# A nanobody against a STAS domain protein

The target is a STAS domain-containing protein from Amycolatopsis magusensis.

Target sequence: MDATPPLLTVASRLLGDTVRLISVCGEVDVTTGPQLDSALAQAWTPPSPCALLVDLGNTTFFGSSGLRCLLTADHEARTHGATFGVCNPSRPALRALKAAALDGVFPLYTTTSAALAHHTP

Starting nanobody, numbered sequentially along the chain: QVQLVESGGGLVQAGGSLRLSCAASGIISSILEMGWYRQAPGKERELVAGIYRALGLTYYADSVKGRFTISRDNAKNTVYLQMNSLKPEDTAVYYCAARVRGRPILEYWGQGTQVTVSS

Here is the predicted structure of the unmutated complex.
């Protein structure tokens, strides 16, 4: 493998037409934040989910740009009549979320399976 | 356990400016988000602008972007809406609202302040 790996990779899966799961891998900072914003904005592409979940388990850095992306997603979910949650945060992501008290704004789940159980109709 | 009191409404000519204030009292530490909504006669209440306590993140309805600015003074527990370049279409009762810890919606509302923009 001779390519430089990307700083951020974001994957999107629609589970049972009801839950959009966004999986974030790498570093979320001022440079990569727009990529995460774009992926979260596209989460509402039809069929529109009733829940948006963000899995931060593979994040290696999570700064204030990432926190802003999550707050924007929380607001956007409310405008779509959907729920929002964050799951499986890496240690850097958990530390940032707790320091900013975002665990009071939206649910924070230890595992992705717990989040899916709570948000799946 | 949270009370919101709006002030600053009034009559202003089109093109003018006005600043609304929303003072919060009660269990203020529970407030996660505050916002402004408006309702014109015969219309549904609509979002104008909001601000999260975390990071001071703001959001706006498309119809007011670039003309209105929401801000927060943490020392006074007050949120402001600076309204510039006002249009007759901005005429409405403006309501302050708050979301508190443990609730997924903006649960607390003020009684509203009238803004009237004349031609």

All structures and binding outcomes here were computed, and none was measured.

## CDR2 and the helical face

The first step combined E33Q, Y52V and Y59N, and the variant was predicted to be a far weaker binder than the starting baseline. In CDR1, E33 had formed a salt bridge with target R78, despite lying near the like-charged D74. In CDR2, Y52 had packed against target L71, H75 and V105 and hydrogen-bonded to D74, R78 and the H75 backbone, while Y59 rested on H75. Removing a charge and both rings left no reliable pose, and no single substitution could be blamed.

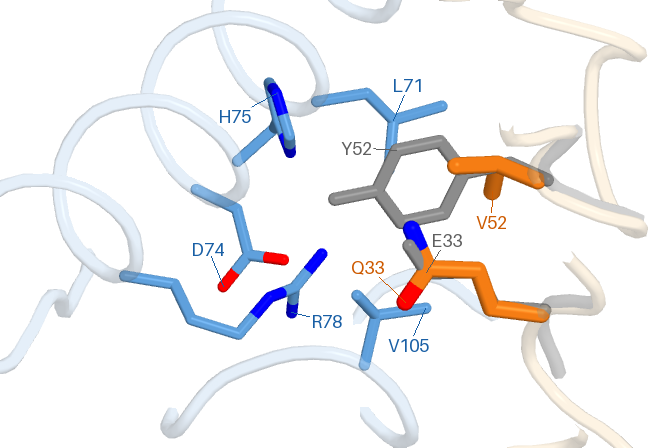
Y52V and E33Q laid onto the earlier pose near target L71, D74, H75 and R78, with old side chains gray, new ones orange and target residues blue. Only one of the repeated predictions is pictured each time, with dashes for its possible hydrogen bonds; some don't hold up in repeat predictions, and the text doesn't count them.

The L57F variant seemed, in the model, to bind more strongly, and became the baseline. Leucine had lain against target R68 and L71, and the larger ring kept both while reaching T72, a plausible source of the gain. Nearby, binder A54 picked up target L102, and L55 let go of R68.

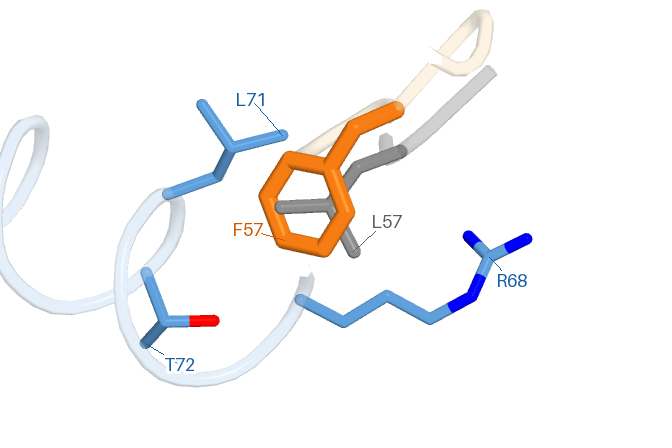
L57F beside target R68, L71 and T72.

Applied to this baseline, L55F was predicted to be severely detrimental. This CDR2 leucine had nestled against target L67, L71 and A100, and with phenylalanine no dependable pose emerged. The patch is hydrophobic, so the trouble was probably the ring's size or shape.

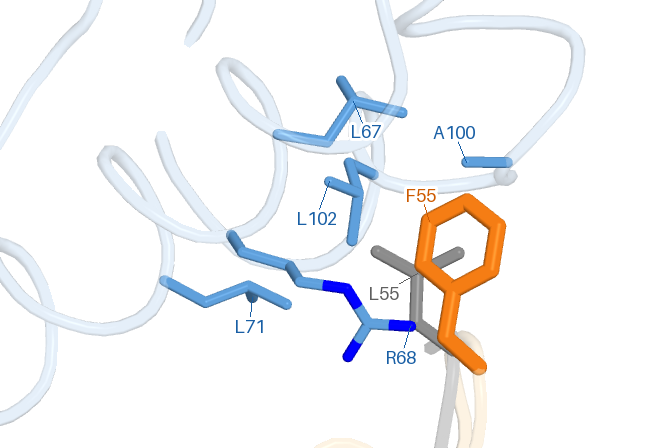
L55F among target L67, R68, L71, A100 and L102.

## The three CDRs across helix and loop

With L32F, L55F and I105V together, predicted affinity decreased sharply. Binder L32, in CDR1, had touched target loop residues G104 and V105, whereas binder I105, in CDR3, had no stable contact. The variant could not be placed with confidence. L55F had done as much alone, so this said little about the other two.

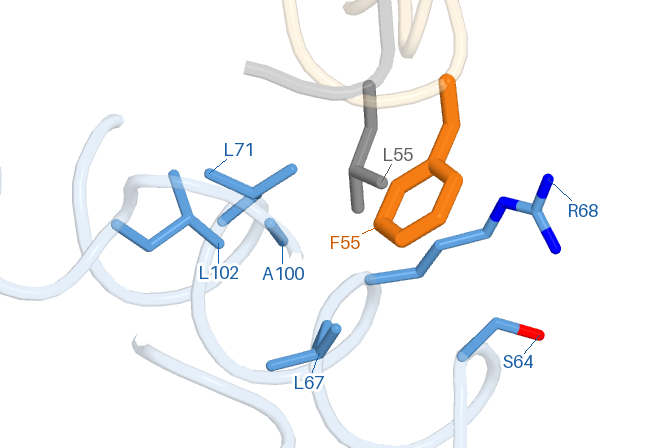
L55F, from the combined variant, near target S64, L67, L71 and A100.

After R99W, modelled binding moved steeply downward. This CDR3 arginine had made a salt bridge with target D74 and a hydrogen bond to the V105 backbone, while lying near the positive R78. Tryptophan offered neither the charge nor the flexibility for such a polar spot, which may be why the pose became uncertain.

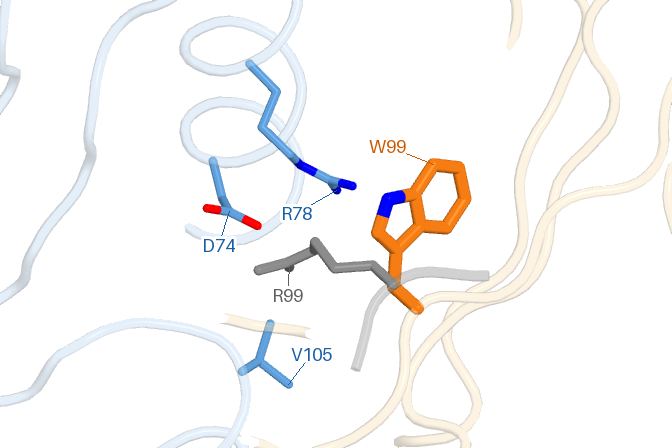
R99W near target D74, R78 and V105.

The combination of L32F, F57V and R103P appeared beneficial in the prediction, and all three entered the baseline. Binder F32 kept target V105 but not G104, and V57 kept R68 and L71 but not T72. Position 103, in CDR3, made no lasting contact as either residue, though proline might stiffen the loop.

The surrounding contacts also shifted. Binder Y52 recovered a hydrogen bond to target R78 and left V105, and L55 gained S64 and R68. Binder A54 lost target L102, and R99 lost its salt bridge with D74. No one substitution could take the credit, but the ring at 57 was evidently dispensable in this setting.

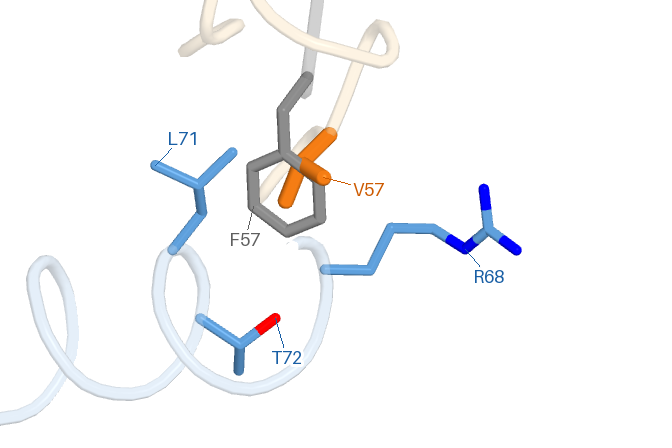
F57V beside target R68, L71 and T72.

On the new baseline, the L55F variant was predicted to be a weaker binder. Leucine had packed against target S64, L67 and R68, and phenylalanine held these and added A100. The pose survived this time and the penalty was milder, but the extra contact did not pay, again suggesting that leucine's shape fitted better.

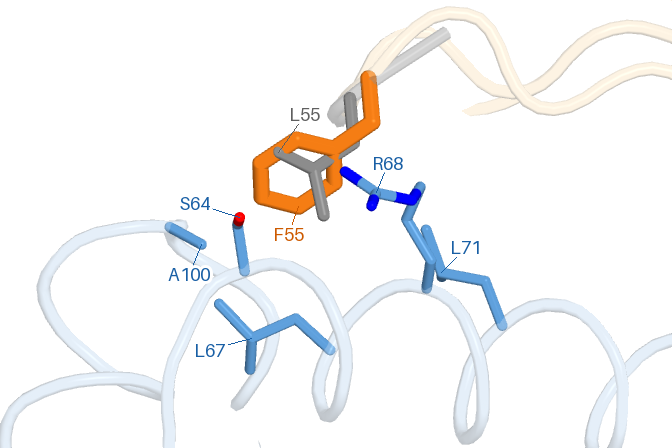
L55F against target S64, L67, R68 and A100.

The Y52L variant seemed to bind far less strongly in the model. Tyrosine had stacked against target L71 and H75, hydrogen-bonding to their backbones and to D74 and R78. Leucine kept a greasy surface but had no side-chain group for those bonds, a likely reason that no convincing pose was found.

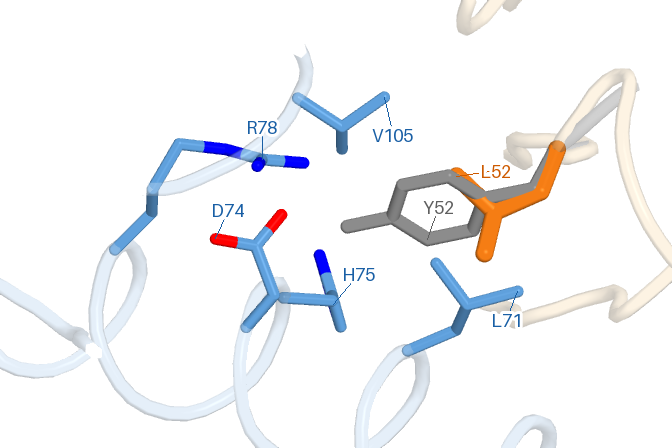
Y52L laid onto the earlier pose near target L71, D74, H75 and R78.

Together, E33Q, R99W and G102R were predicted to be highly detrimental. Binder E33 had paired with target R78, R99 had leaned on that same arginine, and G102 in CDR3 had made a backbone-to-backbone hydrogen bond with target G104. Glutamine removed a complementary charge, and replacing glycine may have strained the loop. The pose was no longer well defined, but R99W had already been damaging alone, so the others' share remained unknown.

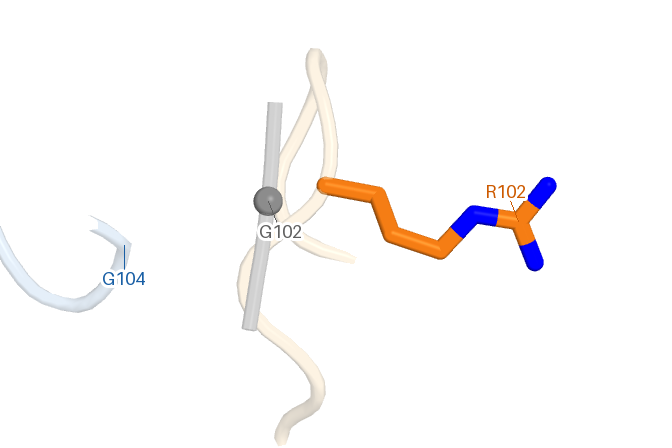
G102R laid onto the earlier pose beside target G104.

With I105V alone, predicted affinity roughly matched the baseline, which was kept. Isoleucine and valine both merely grazed target G104 and V105, so trimming a methyl group had little to disturb.

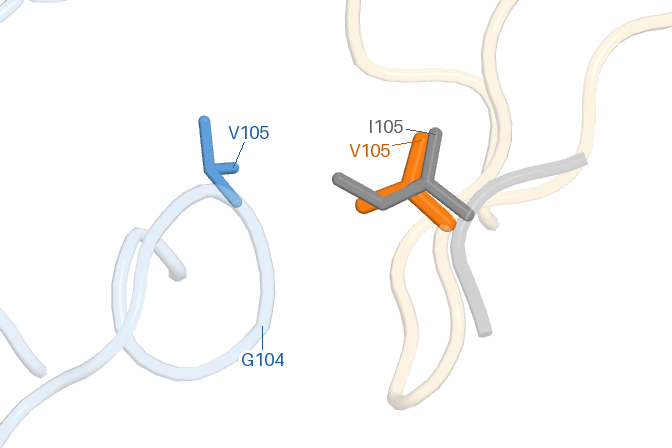
Binder I105V near target G104 and V105.

## The interface center and its margins

After Y52R, modelled binding moved far downward, and the complex had no trustworthy pose. Arginine can donate hydrogen bonds and might have paired with target D74. However, it lacked tyrosine's ring against L71 and H75 and brought positive charge near R78, either of which could explain the loss.

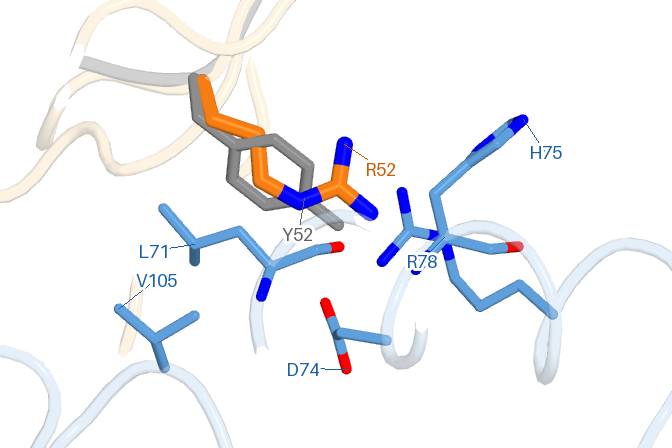
Y52R laid onto the earlier pose near target L71, D74, H75 and R78.

I28T appeared inconsequential for predicted binding and was not retained. Neither residue at this CDR1 position engaged the target consistently, so the added polarity presumably went unfelt.

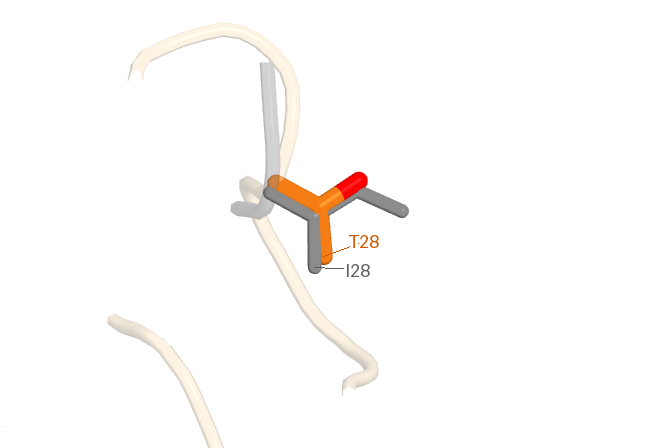
I28T, with no target residue close enough to be drawn.

The variant carrying I28T, G56S and I105V was predicted to be essentially no different from the baseline, which stayed. Binder positions 28 and 56, the latter in CDR2, had no persistent contact before or after, and 105 still only brushed target G104 and V105. The salt bridge from binder R99 to target D74 returned without evident benefit, suggesting that it was not decisive in this background.

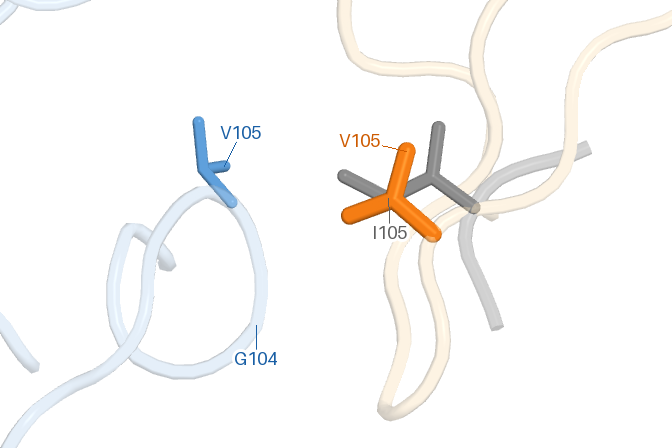
Binder I105V, from the combined variant, near target G104 and V105.

The V100T variant seemed to bind more strongly in the model, and became the baseline. Neither valine nor threonine held onto the target from this CDR3 position, but binder Y59 gained a hydrogen bond to target R78. Exchanging a methyl for a hydroxyl may have subtly reseated the loops, though the contacts did not show how.

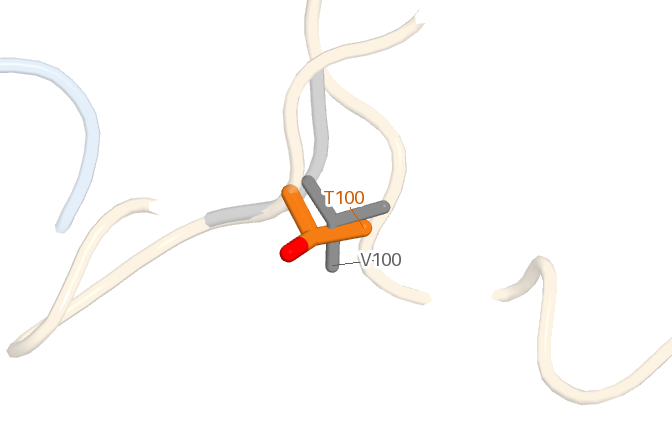
V100T, with no target residue near enough to be shown.

Y52G was predicted to be severely detrimental. Glycine removed both the ring lying on target L71 and H75 and the hydroxyl near D74 and R78. That probably left a hole in the interface, and no credible pose remained.

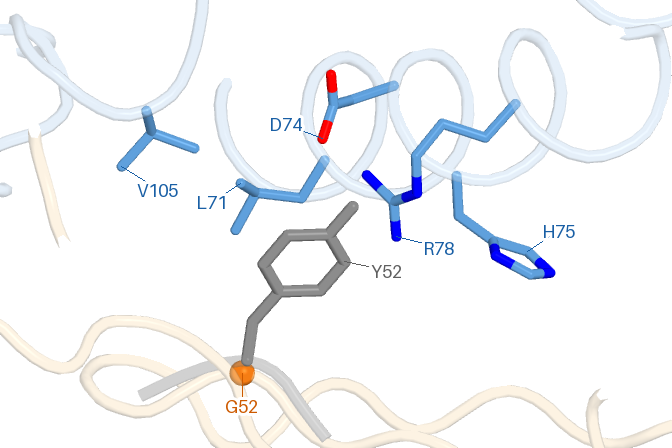
Y52G laid onto the earlier pose near target L71, D74, H75 and R78.

With Y52F, predicted affinity also decreased greatly, and the pose was again unresolved. Phenylalanine preserved the ring that had rested on target L71 and H75 and lacked only the hydroxyl. This was the cleanest indication that tyrosine's hydrogen bonds, including those to D74 and R78, mattered.

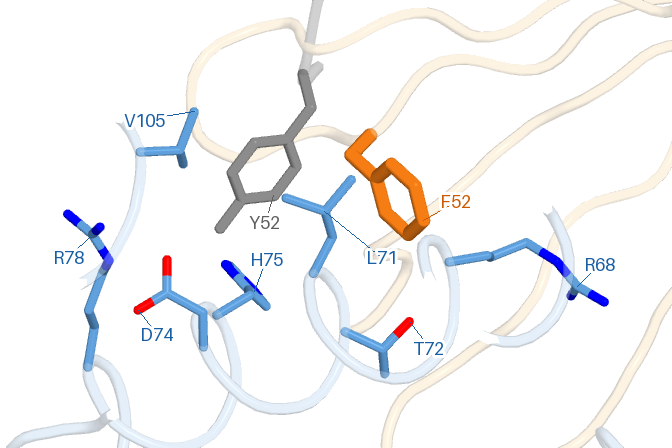
Y52F near target L71, D74, H75 and R78.

## What this target wants from a binder

The best design carried L32F, L57V, V100T and R103P relative to the start. It had a confidently modelled interface and was predicted to bind far better than the starting nanobody.

Final sequence: QVQLVESGGGLVQAGGSLRLSCAASGIISSIFEMGWYRQAPGKERELVAGIYRALGVTYYADSVKGRFTISRDNAKNTVYLQMNSLKPEDTAVYYCAARTRGPPILEYWGQGTQVTVSS

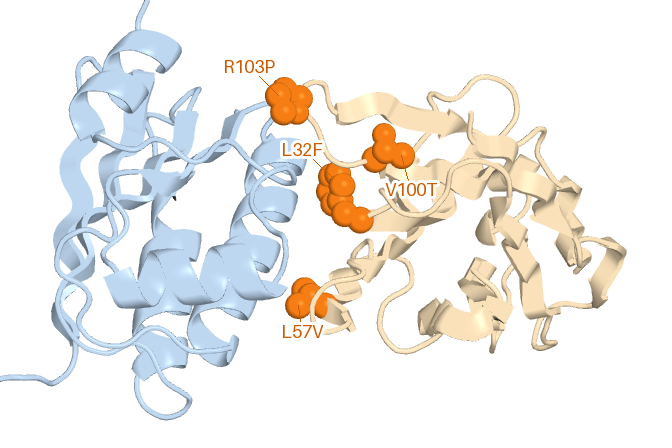
The whole final complex, with the target pale blue, the binder pale orange and side chains that differ from the start as orange spheres.

Above all, the predictions favor tyrosine at binder position 52, with its ring on target L71 and H75 and its hydroxyl by D74 and R78. Beside it, they favor leucine at 55 against target S64, L67 and R68, and a hydrophobic residue at 57 over R68 and L71. There, phenylalanine improved on leucine, and valine served in the best combination.

Around target R78, the favored design kept E33 for a salt bridge, Y59 for a hydrogen bond and R99 for packing, although only R99 was tested alone. On the target loop, binder F32 covered V105 and G102 bonded to the G104 backbone. Binder R101, never varied, formed a salt bridge with target D103, hydrogen-bonded to the A101 backbone and lay against G104. Away from direct contact, threonine was preferred to valine at binder position 100, while the modest changes at 28, 56 and 105 made little difference.

The predictions argue against replacing Y52, even with phenylalanine, and against phenylalanine at 55 or tryptophan at 99.